Fitting a nanobody to the strands and helices of thymidylate synthase

A protein surface that mixes greasy side chains, acidic groups and exposed backbone poses an awkward chemical problem. A binder has to cover the nonpolar parts without stranding the polar ones, which give up water when buried and need new partners. The site here, on a sequence identified as thymidylate synthase from Pseudomonadota, offered all three across its strands, loops and neighboring helices.

The target sequence: MANIALTTRIERNPDLIATDMDGEVVMMSIAKGKYYGIDATGSDIWGWLEKPLTVAEIAEKLCAVYEVDEATAQADTLAFVAQMLEHEVVQVC

The starting nanobody: QVQLVETGGGLVQAGGSLRLSCVASGGTFKIIAMGWFRQAPGKERDFVAGIDLIGSTTYYQDSVKGRFTISRDNAKNTVYLQMNSLKPEDTAVYYCKAFYFDPGKRFYENDVWGRGTLVTVSS

Predicted complex (target, then binder):
Amino acid sequence: MANIALTTRIERNPDLIATDMDGEVVMMSIAKGKYYGIDATGSDIWGWLEKPLTVAEIAEKLCAVYEVDEATAQADTLAFVAQMLEHEVVQVC
Amino acid sequence: QVQLVETGGGLVQAGGSLRLSCVASGGTFKIIAMGWFRQAPGKERDFVAGIDLIGSTTYYQDSVKGRFTISRDNAKNTVYLQMNSLKPEDTAVYYCKAFYFDPGKRFYENDVWGRGTLVTVSS
């Protein structure tokens, strides 16, 4: 399990191939030979990661787009980013 | 319950060609990507080629670029791997893999493997 904080800065794994499928992102890791899918909210996060962002910055963007309080957005982002890191969909930078 | 069946394997001399087929059947899942992997004796299963369903974008391992072509017939739920200029190092069991859509999950890995077809390339 990756240990991350609100100050952790992450970026997309450049070796991952991604495509849009009905508003959701489907991704392929050539190195792992695996496919991943993420929901619409996760796809928004993926889109914002066109540039590196901290977990806190991602949570702030979620609060701007969705009706969610900051604490909830931060907890959700920490959990989602941890999952993406575990599968090497993103990396710490 | 999607099932994948690979066909088209066999023995071929170096420099030759084979066309593998993978037919998907069963289940009501939307298959959104398919790919080919191979496993040589004593080695891990490695990615060979993949195709997404939306853009018809194809992806290849560097060692097969220019020699292998992946394609799909949507009407037949079939993916093909055309293998040209085969080399002894291409000898492996070739597996088909499909990834199916599972909306409503934050993050998911919904894939299924075929049972494989043996390709032997002799010198």

Every structure and binding outcome below was computed, and none was measured. Residues are numbered sequentially along each chain, without an antibody numbering scheme. A script chose the changes, all in the binder, and each step was built on and compared with the best design so far.

Step 1 introduced F99E, which was predicted to impair binding. In the binder's CDR3 loop, F99 had rested on the target's V26, Y35, Y36 and G37. The glutamate variant had no reliable pose, plausibly because a charge was a poor substitute for a ring on this largely nonpolar patch. The change was dropped.

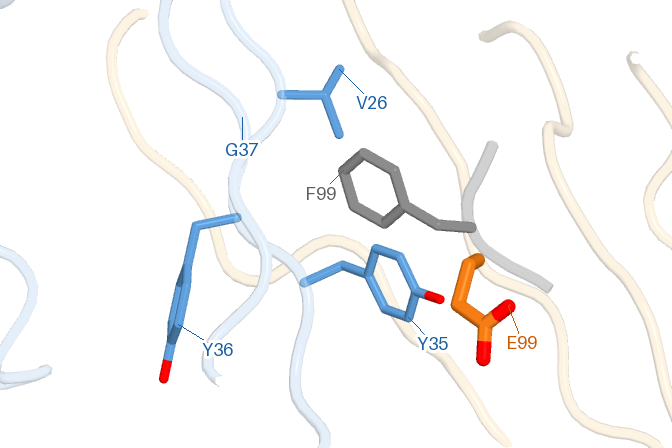
F99E beside target V26, Y35, Y36 and G37, with the old side chain gray, the new one orange and the target's residues blue. In every panel, a dashed line is a polar contact in that particular model; the text goes by what most predictions agree on, which may be fewer bonds.

Step 2, I32L/K105N, left the predicted affinity about the same. Leucine in CDR1 covered the target's M21 and V26 as isoleucine had, in keeping with their similar size and greasiness. In CDR3, asparagine only grazed target D39, much like the lysine before it. Neither was kept.

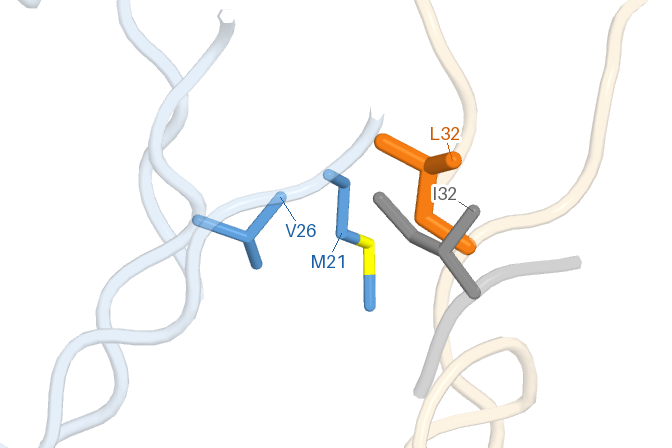
I32L with target M21 and V26.

After step 3, K30R/K105V, computed affinity improved. Arginine in CDR1 preserved the lysine's contact with target M21 and its salt bridge to D22. Position 105 now made a backbone hydrogen bond with the backbone of target D39, and binder F101 reached target D22. Valine favors extended backbones, which may have helped, but the two changes were not separated. Both were carried forward.

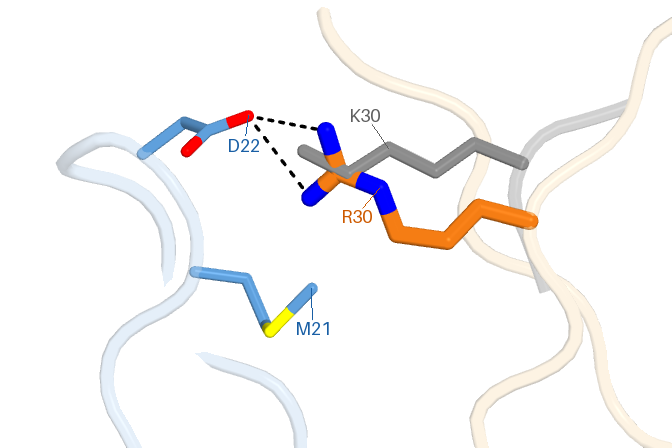
K30R with target M21 and D22.

Step 4 introduced R106S, which sharply impaired predicted binding. This CDR3 arginine had lain against the target's D39 and F80 while pairing with the backbone of D39. Serine could in principle keep the backbone bond, so the lack of a credible pose suggested that the long, positive side chain mattered. R106 stayed.

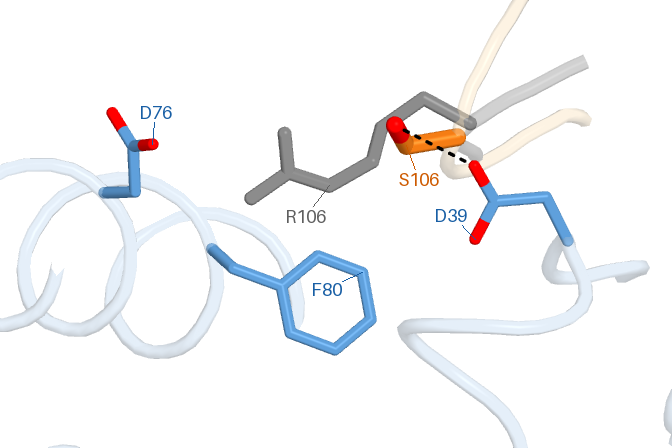
R106S with target D39, D76 and F80.

Step 5, I54Y/F99I, gave a much weaker binding prediction. I54 in CDR2 had touched target M21, and F99 had covered target V26, Y35 and Y36. No dependable pose emerged. Either the bulkier tyrosine or the branched isoleucine could have spoiled the fit, and both were discarded.

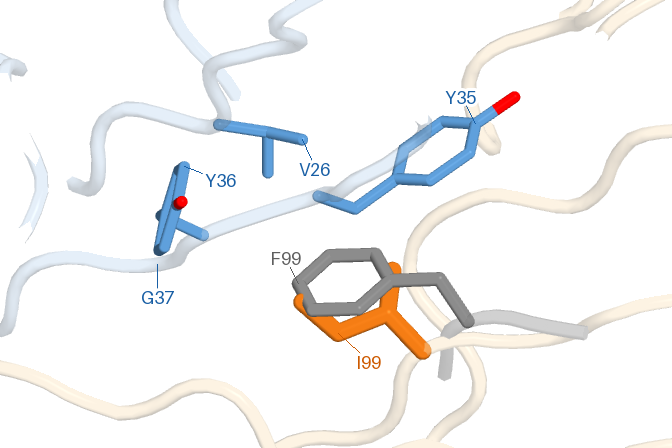
F99I with target V26, Y35, Y36 and G37.

After step 6, G104D, expected affinity fell steeply. The backbone of this CDR3 glycine had hydrogen bonded to target E24, and the variant could not be placed with confidence. Aspartate may have crowded or constrained the loop, with its charge an added burden near an acidic surface. Glycine was retained.

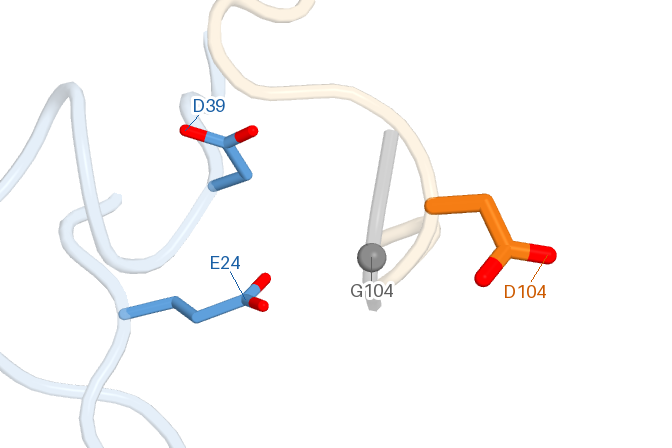
G104D laid onto the earlier design's pose, with target E24 and D39.

Step 7 introduced F99G, which was predicted to weaken binding. Removing the ring gave up its cover of target V26, Y35 and Y36, leaving only a brush with Y35. Binder F107 gained contact with target F80 and M84, but F101 lost target D22. The trade apparently fell short, and F99 remained.

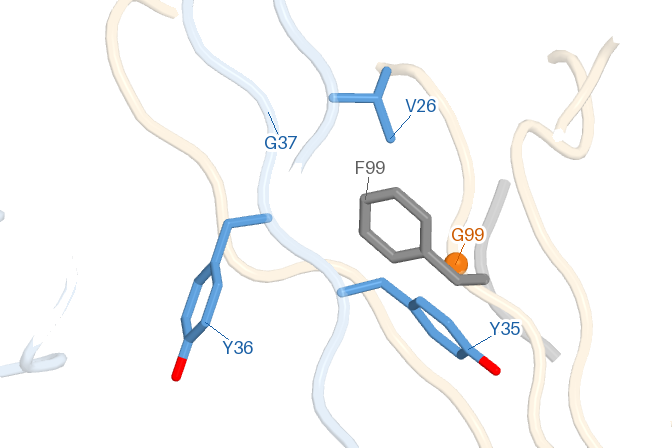
F99G with target V26, Y35, Y36 and G37.

Step 8, P103K, improved the modelled affinity. The CDR3 proline had hardly reached target E24, whereas lysine lay against target D22 and hydrogen bonded to its backbone. Binder F107 also picked up target M84. A flexible, positive side chain probably suited this acidic loop, and the variant became the best design so far.

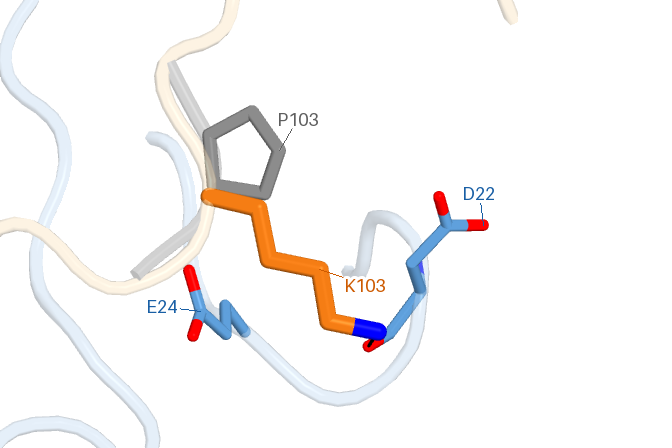
P103K with target D22 and E24.

After step 9, K103T/V105I, predicted affinity was greatly reduced. K103 had engaged target D22, and V105 had paired with the backbone of target D39. The variant had no trustworthy pose. Threonine lacked the lysine's reach and charge, though the larger isoleucine could also have been responsible. Neither was kept.

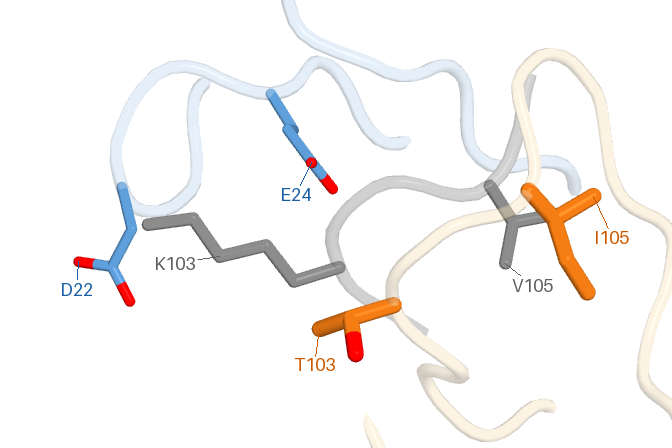
K103T/V105I with target D22 and E24.

Step 10 introduced Y100L, which was predicted to improve binding. Neither residue at this CDR3 position made steady contact with the target. Elsewhere, binder K103 gained a salt bridge to target D22, while R30 lost its own and its contact with target M21. That exchange did not clearly explain the gain, which may have come from loop shape. L100 was carried forward.

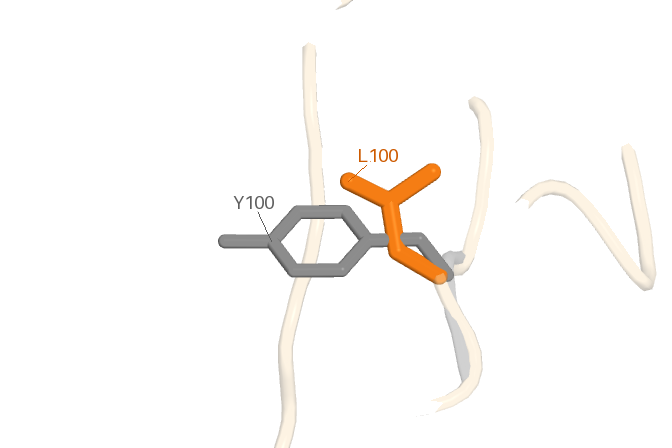
Y100L, with no target residue close enough to be drawn.

Step 11, F99M, lowered the computed affinity. Methionine still touched target Y35 and Y36 but missed V26, perhaps because a slim chain covered less than a ring. Binder R30 recovered target M21 and D22, while the salt bridges from K103 to target D22 and from E109 to target K34 disappeared. The change was set aside.

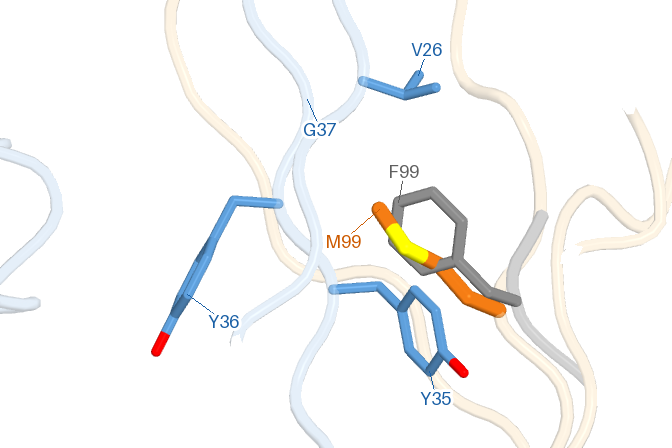
F99M with target V26, Y35, Y36 and G37.

After step 12, G104S, predicted affinity dropped sharply. The backbone bond to target E24 vanished, and binder F101 and K103 both let go of target D22. Since a small neutral residue fared badly, as aspartate had, the loop probably needed glycine's compactness or backbone freedom. G104 stayed.

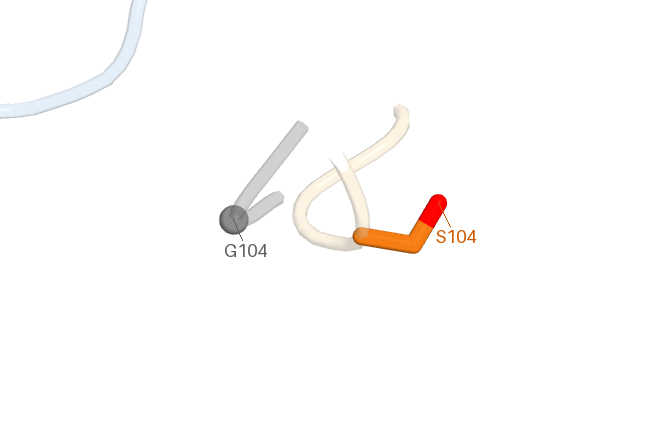
G104S, with the old binder laid onto the new pose and no target residue close enough to be drawn.

Step 13 introduced G55R/F99G, which improved predicted binding. In CDR2, where glycine had made no lasting contact, arginine hydrogen bonded to the backbone of target A18. G99 again only skimmed target Y35. Binder R30 regained target M21 and D22, and I32 reached target M28, although Y59 lost M28 and other contacts slipped too. F99G alone had hurt, so the arginine may have compensated, but P103K and Y100L had also arrived since then. Both changes were kept.

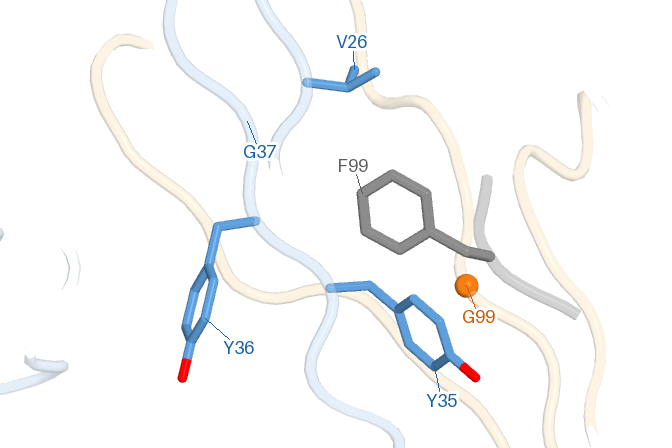
F99G with target V26, Y35, Y36 and G37.

Step 14, I32P/Y108R, was far worse for modelled affinity. Proline kept target M21 and V26 but lost M28. Arginine in CDR3 preserved the backbone bond to target G37 without the tyrosine's packing on Y36 and G37. The framework's F37 and F47 also lost target K32 and A31, respectively. New hydrogen bonds to target T19 and Y35 apparently could not offset the lost packing. The blame could not be divided, and both changes were dropped.

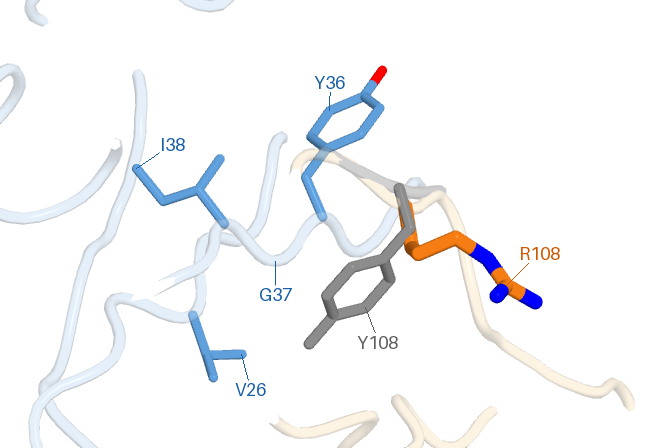
Y108R with target V26, Y36, G37 and I38.

After step 15, Y59T, expected affinity was essentially unchanged. The CDR2 tyrosine had leaned on target I17 and I30, while threonine scarcely reached I30. That packing seemed to contribute little, but with no gain from the swap, Y59 remained.

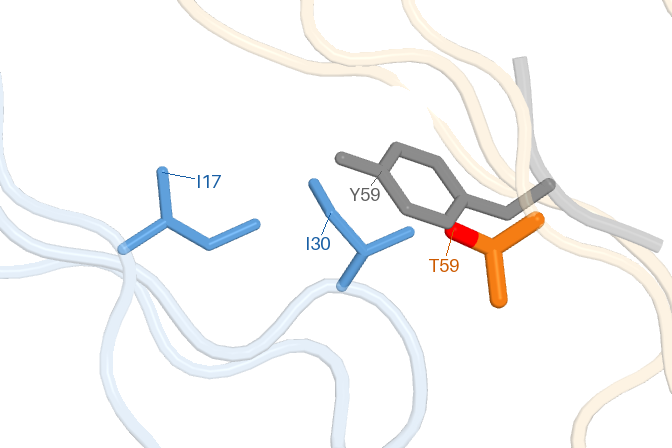
Y59T with target I17 and I30.

Step 16 introduced R30K/G35A, with no clear effect on predicted binding. Lysine held the same contact with target M21 and salt bridge to D22, suggesting that either positive residue could serve. Alanine in CDR1 merely brushed target I30 as well as Y35, and binder I32 lost target M21. The pair was not adopted.

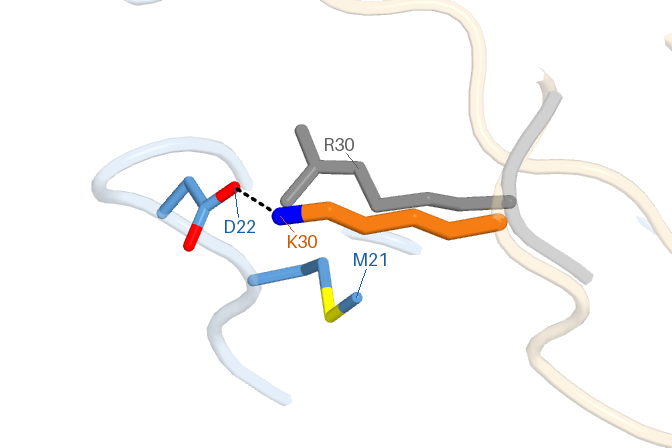
R30K with target M21 and D22.

Step 17, D111N, left the computed affinity about level. Both CDR3 side chains rested on target Y35, so their shared shape probably mattered more than the charge. D111 was retained.

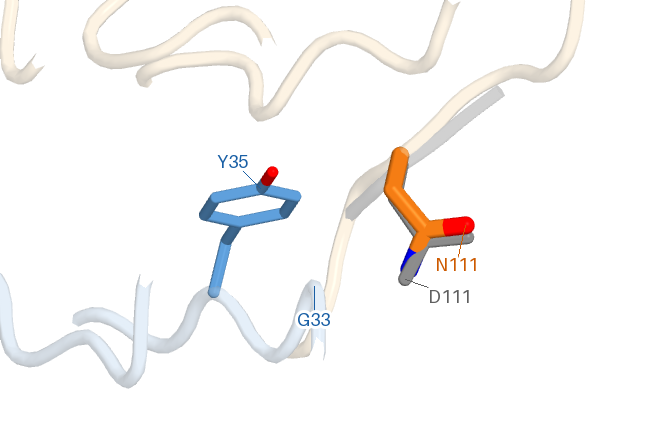
D111N with target G33 and Y35.

After step 18, F101W, predicted affinity was much reduced. Tryptophan touched the same target residues as phenylalanine, M21, D22 and V26. However, binder R30 lost its salt bridge to target D22, and F107 lost target F80. The larger ring may have nudged the binder out of position, and it was not kept.

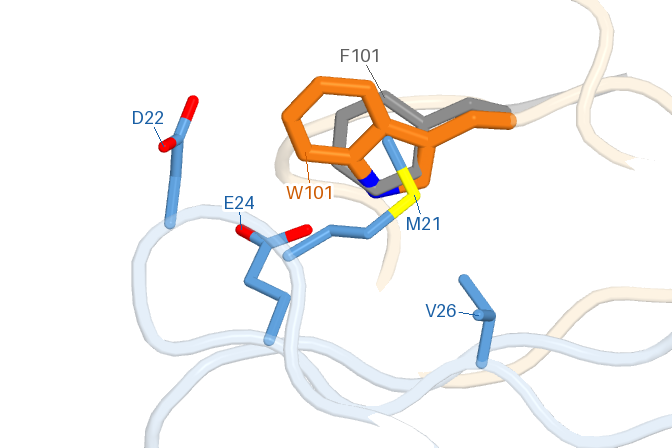
F101W with target M21, D22, E24 and V26.

The best design overall came from step 13 and carried K30R/G55R/F99G/Y100L/P103K/K105V. It was predicted to bind far better than the start, with a confidently modelled interface.

The final sequence: QVQLVETGGGLVQAGGSLRLSCVASGGTFRIIAMGWFRQAPGKERDFVAGIDLIRSTTYYQDSVKGRFTISRDNAKNTVYLQMNSLKPEDTAVYYCKAGLFDKGVRFYENDVWGRGTLVTVSS

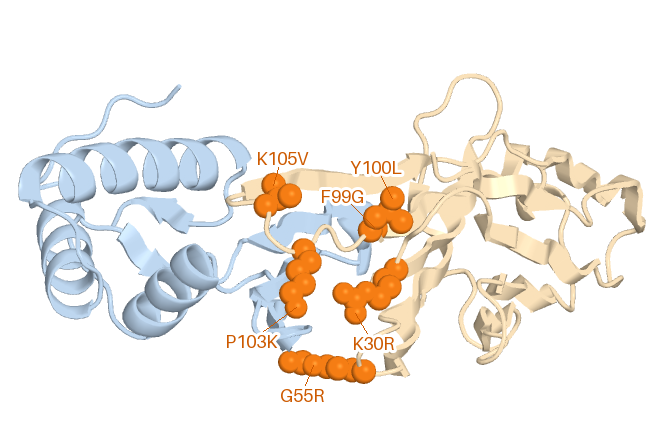
The whole final complex, with the target pale blue, the binder pale orange and the side chains that differ from the start as orange spheres.

For this target, the predictions favor a CDR3 that pairs with exposed backbone, through binder V105 and R106 at target D39 and binder Y108 at target G37. They favor glycine at binder position 104 and long, positive side chains at 30, 103 and 106, facing target D22 and D39. Binder E109 opposite target K34 and R55 beside target A18 complete the picture, though neither was tested alone.

The modelled nonpolar cover comes from an aliphatic residue at binder position 32 and phenylalanine at 101, over target M21 and V26, and from Y108 on target Y36. Binder F107, never varied, nestles among target Y36, I38, F80, Q83, M84, H87 and V89. Away from direct contact, leucine is preferred to tyrosine at binder position 100, while 59 and 111 appear more forgiving.

The predictions argue against adding a side chain at binder position 104, shortening R106 to serine or enlarging F101 to tryptophan. They also discourage replacing F99 on its own, since glycine there was favored only in a design that also carried R55, L100 and K103.